Fitting a helical minibinder to bleomycin resistance protein

How can a helix grip a surface that is both oily and charged? This site on bacterial bleomycin resistance protein is built from strands and loops that display aromatic rings among glutamates, histidines and an arginine. A binder has to cover the rings while leaving the polar groups either a partner or access to water.

The target sequence: MNLSPAIPILRIFSEEKAREFYLDFLGFACEWEHRFEEGMPLYMEIRRGELVIHLSEHHGDATPGSTIFVHLDDIDALHQELTAKEYAYARPGVDDLPWGRVMQVGDPFGNRIRFCQPPP

The starting minibinder, 85 residues long: RRLTIREEFELLVERNGGEEFRRRYERLARGGASTPDEIEAVLSATIDEMVAEMPLSYEDRLLALIRMYRDMAKFIRRLRAVAAQ

The two are predicted to dock like this:
Amino acid sequence: MNLSPAIPILRIFSEEKAREFYLDFLGFACEWEHRFEEGMPLYMEIRRGELVIHLSEHHGDATPGSTIFVHLDDIDALHQELTAKEYAYARPGVDDLPWGRVMQVGDPFGNRIRFCQPPP
Amino acid sequence: RRLTIREEFELLVERNGGEEFRRRYERLARGGASTPDEIEAVLSATIDEMVAEMPLSYEDRLLALIRMYRDMAKFIRRLRAVAAQ
């Protein structure tokens, strides 16, 4: 028996702010999105490489303020990309720690992504 | 062995309601759905229609929707990759 990687569900409160942060800033692509009717909560699947995240306005799907931890192979490339985008609300830096190089990014809703390049 | 696009479509149909899915898809595709964007639009309309008619709770309909959209997204990624070759 094999388990697949988890898909985190992160709570959001604004489609516009979520697109600005996850699509425009972090470079995710929207795979699909859905509302049951106009004005109902949004559910969205986003992807970048192998990382899949679900973003949900449904109040029962996730607790606000969630954190996910993500390994990547080139944190400097990501940091350079994000710095070049001039996102007005964040300029994340890279911290050197004994267990890896880490960059934490916070979204507008209190969620955080901790990107980590482990040591060689 | 890697499945053909047609075989992957047949698996998508089988996993998402079988004949009922196919019947709705074919009706919604009337007038043509040949590009990946057109096929995606008809597939998502098919899913939306099926989920709306399920005799399930809101939460169970959301779970069904999530599963069906993930199946569609995988198929469309493969379809776009083949179309780009």

At the outset, binder helix 4 supplies the interface. Its Tyr58, Arg61 and Leu62 gather around target Phe36; its Leu65, Ile66 and Tyr69 cover target Trp32, His34 and Tyr43; and its Arg70 and Arg77 pair with target glutamates. All structures and changes in binding here come from computation, and none was measured. Each candidate is made from the best design so far, the incumbent, and compared with it.

What happens with I66M, in the middle of binder helix 4?

Prediction: Computed binding goes down sharply, and the starting design remains the incumbent. Ile66 rests against target Trp32 and Tyr43, whereas the methionine candidate cannot be placed reliably on the target. Both side chains are hydrophobic, so the loss may reflect shape, methionine being longer and more flexible than the branched isoleucine.

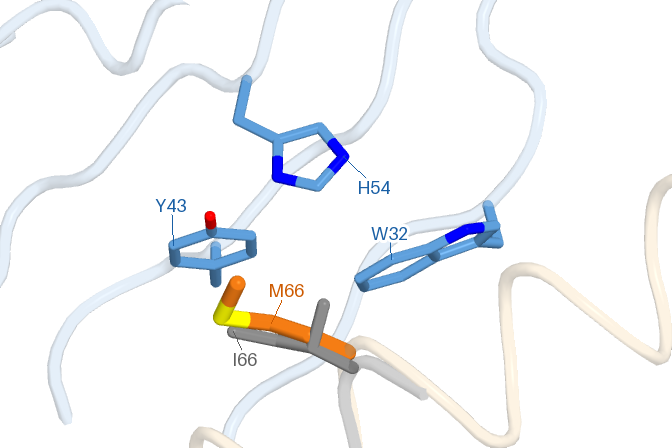
Binder mutation I66M, with the old side chain gray, the new one orange, and target Trp32, Tyr43 and His54 blue. Dashes in these pictures mark polar contacts in a single prediction; the text goes by what most predictions agree on, which may be fewer bonds.

How does R70T + R77V fare, shortening two side chains farther along that helix?

Prediction: The pair is predicted to be very harmful and is set aside. Binder Arg70 and Arg77 form salt bridges with target Glu45 and Glu31, respectively. Neither threonine nor valine can supply that charge, and no dependable bound arrangement emerges. The missing bridges are a likely cause, though their shares cannot be separated.

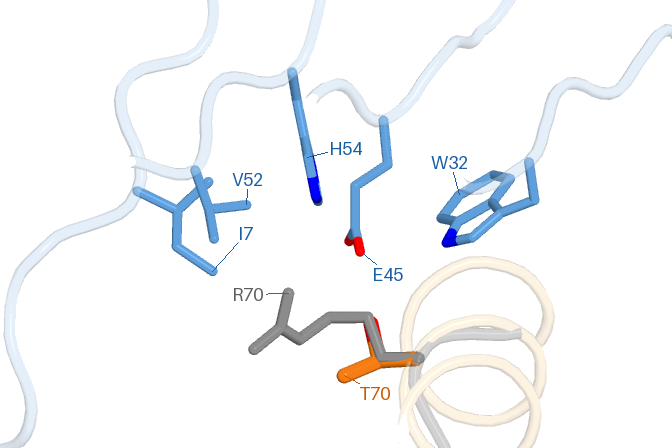
R70T, with the candidate laid onto the earlier design's pose, near target Trp32, Glu45 and His54.

What does E40H do, over on binder helix 3?

Prediction: This candidate is predicted to bind better and becomes the incumbent. Glu40 only grazes target Glu31, and His40 makes similarly faint contact with target Glu31 and Trp32. The contacts explain little, but removing a negative charge near a target glutamate plausibly relieves repulsion.

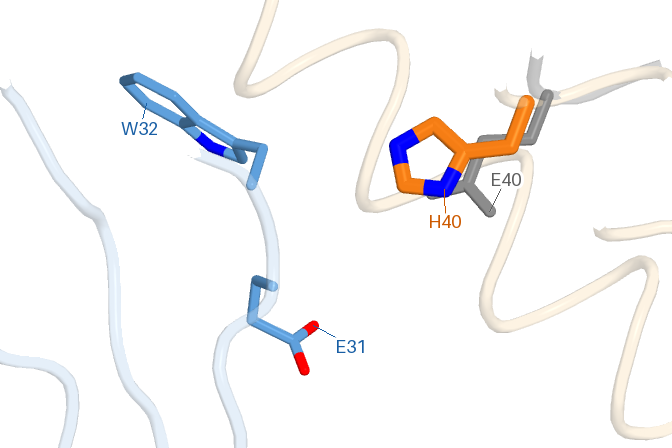
E40H beside target Glu31 and Trp32.

Suppose L65F puts an aromatic ring on helix 4: what follows?

Prediction: The predicted effect is strongly negative, so Leu65 stays. Leucine and phenylalanine both lie against target His34, leaving no change of partner to explain the result. The larger, stiffer ring may simply fit this space less comfortably.

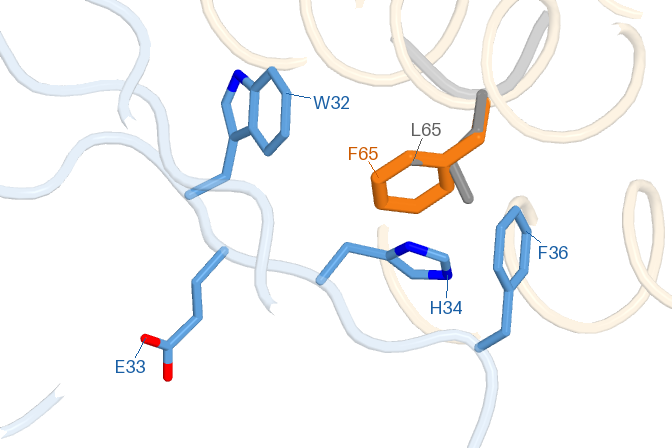
L65F with target Trp32, Glu33, His34 and Phe36.

What about I66L + R77A, both on helix 4?

Prediction: The candidate is predicted to bind far worse and is dropped. Leucine moves the branch point of the side chain that meets target Trp32 and Tyr43, while alanine cannot keep the salt bridge to target Glu31. The binder's placement becomes uncertain, and either mutation, or both, could be responsible.

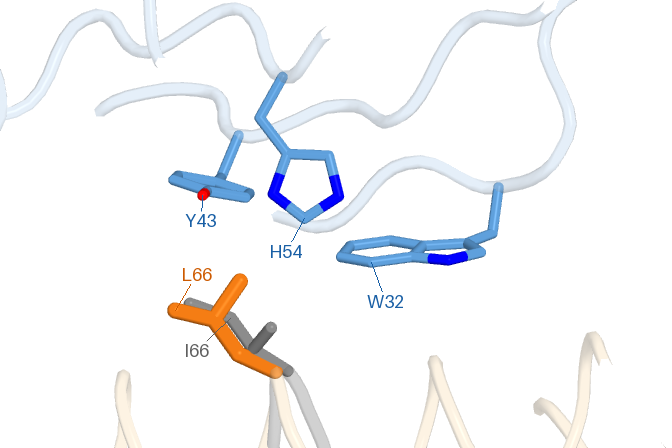
I66L beside target Trp32, Tyr43 and His54.

How does the helix respond to two larger side chains, Y58W + L65F?

Prediction: Computed binding falls a long way, and the incumbent stands. Binder Tyr58 contacts target Phe36, Met40 and His58, with a hydrogen bond to that histidine. Tryptophan keeps the ring contacts but loses Met40 and the hydrogen bond. Binder Phe65 still meets target His34, but binder Tyr69 no longer does. Since L65F alone is predicted to be very harmful, the tryptophan's own effect is unclear.

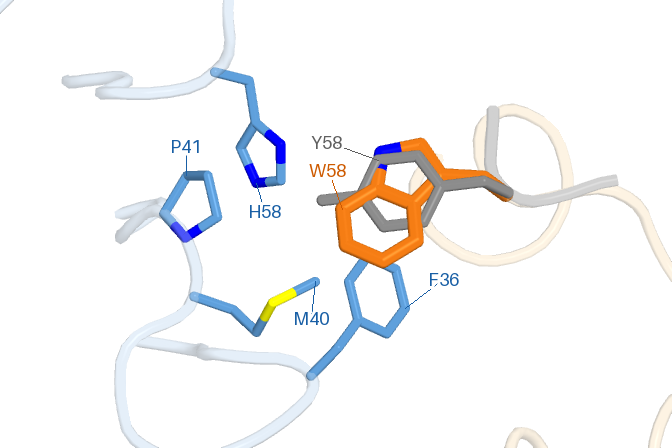
Y58W among target Phe36, Met40, Pro41 and His58.

What if R70G + A73K moves a positive charge about one turn along helix 4?

Prediction: The move is predicted to be very harmful and is not kept. Arg70 touches target Ile7 and pairs with Glu45, while Ala73 only brushes target Trp32 and Glu45. The candidate has no trustworthy placement, so nothing shows lysine taking over the salt bridge. Glycine may also loosen the helix.

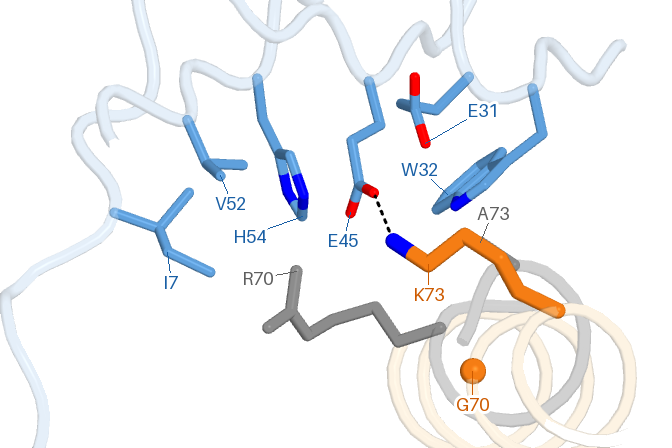
R70G + A73K with target Ile7, Glu31, Trp32 and Glu45.

What comes of D48A on helix 3?

Prediction: The predicted effect is positive, and D48A joins E40H in the incumbent. Aspartate and alanine alike make only marginal contact with target His34, and the gains appear elsewhere. Binder His40 now hydrogen bonds to the backbone of target Glu31, while binder Val51 and Leu62 pick up contacts with target Phe36 and Tyr43, respectively. Alanine, uncharged and comfortable in a helix, may let the binder settle more closely.

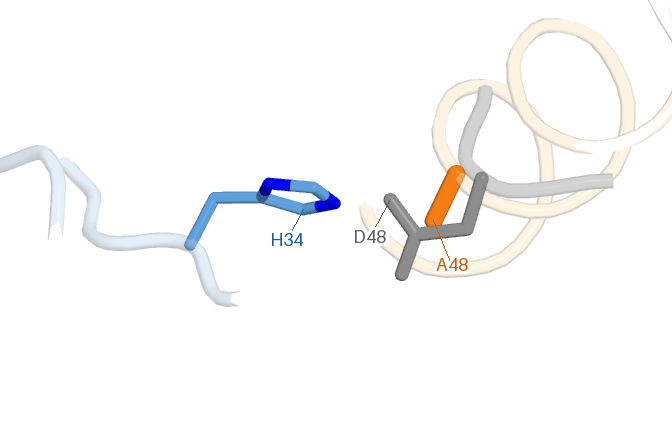
D48A next to target His34.

Where does L62Y + Y69R lead, altering the contact face of helix 4?

Prediction: Computed binding goes down steeply, and neither mutation is carried forward. Leu62 nestles among target Phe36, Tyr43 and His58, and binder Tyr69 lies against target Trp32 and His34. With both replaced, no convincing complex is found. Tyrosine may crowd the first site, or arginine may suit the second poorly.

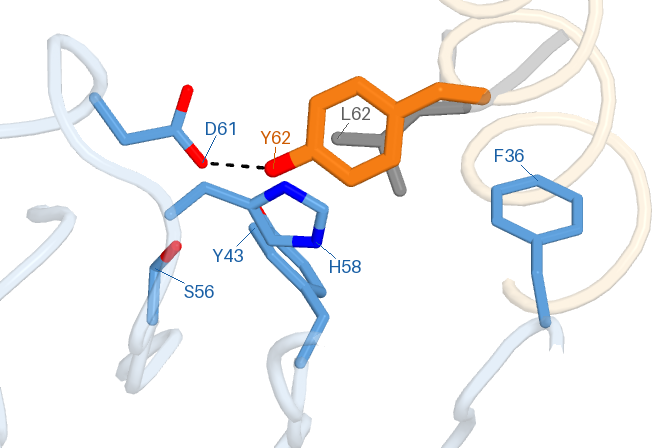
L62Y among target Phe36, Tyr43, His58 and Asp61.

And R61P + R77K, toward opposite ends of that helix?

Prediction: This candidate is predicted to bind much worse, leaving the incumbent in place. Arg61 leans on target Phe36, and Arg77 pairs with target Glu31 while touching the like-charged target Arg47. The new contacts cannot be assigned reliably. Proline tends to disrupt helices, and lysine keeps the charge with less reach, so either could contribute.

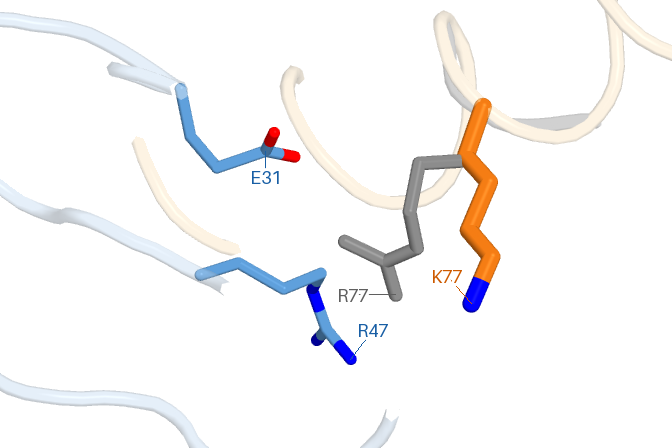
R77K, with the candidate laid onto the earlier design's pose, near target Glu31 and Arg47.

What is the effect of H40R, which places a positive charge on helix 3?

Prediction: The mutation is predicted to be harmful, so His40 stays. Arginine preserves the hydrogen bond to the backbone of target Glu31, but binder Met72 loses contact with target Trp32. The longer side chain may disturb nearby packing enough to outweigh any attraction to the glutamate.

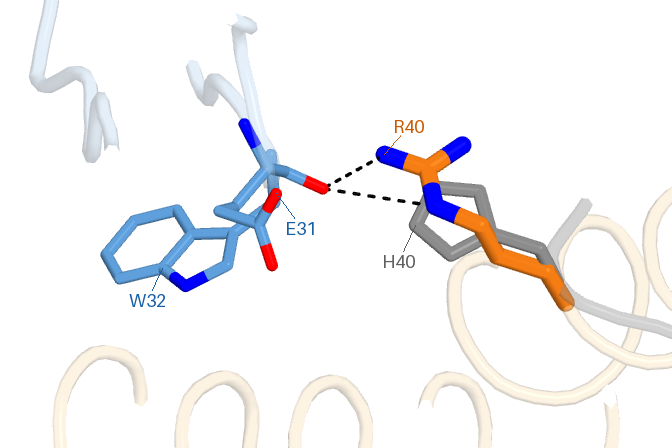
H40R with target Glu31 and Trp32.

What about the opposite charge, H40E, which restores the starting residue?

Prediction: The predicted effect is strongly negative, and histidine is retained. Glutamate makes only glancing contact with target Glu31, the backbone hydrogen bond disappears, and binder Met72 again parts from target Trp32. Like the earlier E40H comparison, this suggests that an acid is unwelcome so near a target glutamate.

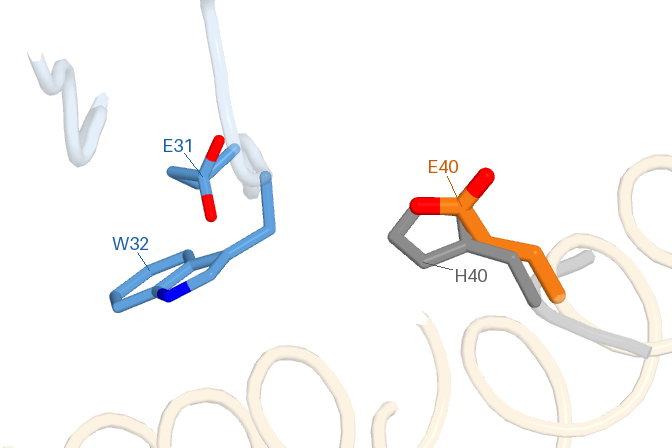
H40E with target Glu31 and Trp32.

How does L62W + L65Y turn out, trading two leucines on helix 4 for aromatic residues?

Prediction: Computed binding drops heavily, so both leucines remain. Binder Leu62 sits among target Phe36, Tyr43 and His58, and binder Leu65 meets target His34. The candidate settles into no credible bound position. Crowding is plausible, as with the earlier rings at these positions, but the blame cannot be divided.

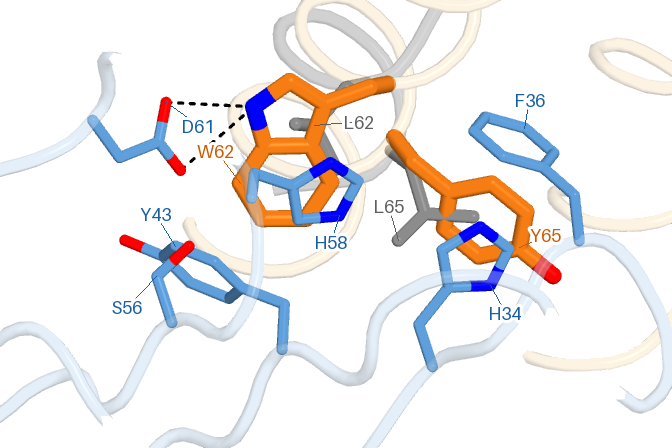
L62W + L65Y among target His34, Phe36, Tyr43 and His58.

What happens when Y69F removes a hydroxyl from helix 4?

Prediction: The mutation is predicted to be about neutral, and the incumbent keeps its place. Phenylalanine covers target Trp32 and His34 as tyrosine does, although binder Ile66 loses its contact with that tryptophan. The hydroxyl appears to contribute little.

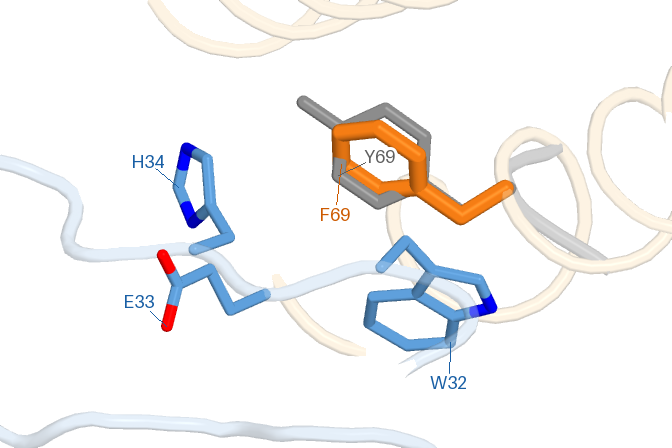
Y69F with target Trp32, Glu33 and His34.

What follows from L65A + Y69K, one turn apart on helix 4?

Prediction: Computed binding goes up, and the incumbent takes both mutations. Ala65 still touches target His34. Lys69 lies along target Trp32 and His34, as tyrosine does, and adds hydrogen bonds to that histidine and to the backbone of target Glu33. Binder Arg70 also gains contact with target Trp32. The smaller alanine may make room for lysine's polar tip, but neither mutation is tried alone, so the credit belongs to the pair.

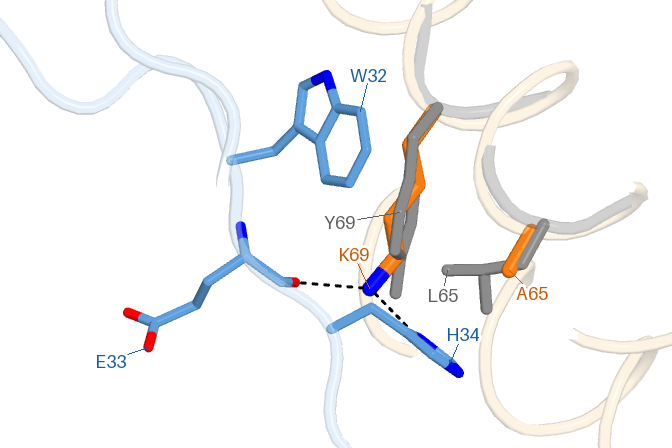
L65A + Y69K beside target Trp32, Glu33 and His34.

What does R70Y do, replacing a charge on helix 4 with a ring?

Prediction: The candidate is predicted to bind worse, and Arg70 stays. Arginine touches target Ile7 and Trp32 and forms a salt bridge with target Glu45. Tyrosine still reaches target Ile7 and Glu45 but gives up the bridge and the tryptophan contact, while binder Leu62 parts from target Tyr43. Mere contact with the glutamate seems a poor substitute for matching its charge.

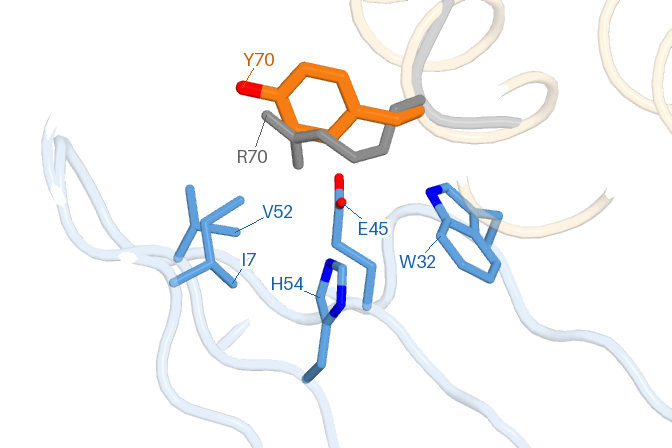
R70Y with target Ile7, Trp32, Glu45 and His54.

The best design overall carries E40H + D48A + L65A + Y69K. It is predicted to bind far better than the start, and its interface is modelled with confidence.

Its sequence: RRLTIREEFELLVERNGGEEFRRRYERLARGGASTPDEIHAVLSATIAEMVAEMPLSYEDRLLAAIRMKRDMAKFIRRLRAVAAQ

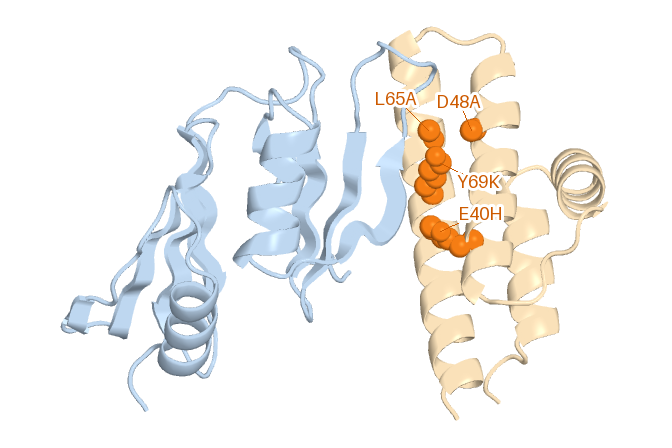
The whole final complex, with the target pale blue, the binder pale orange, and the side chains that differ from the start as orange spheres.

So what does this target want from a binder? The predictions favor a helix 4 that fits closely over the target's rings. Binder Tyr58, Arg61 and Leu62 surround target Phe36, with the tyrosine hydrogen bonding to target His58, and the branched binder Ile66 meets target Trp32 and Tyr43. Beside target His34, the favored pairing is a small residue at binder position 65 with a lysine at 69 that offers both packing and hydrogen bonds. Arginines at binder positions 70 and 77 answer target Glu45 and Glu31, though only the first is tested alone. On helix 3, the predictions prefer histidine at 40 and alanine at 48 to the starting acids.

They argue against an aromatic ring at binder position 65, methionine at 66, arginine at 40 and loss of the charge at 70. Rings at 62, and proline or glycine within helix 4, also look risky, although those appear only alongside other mutations.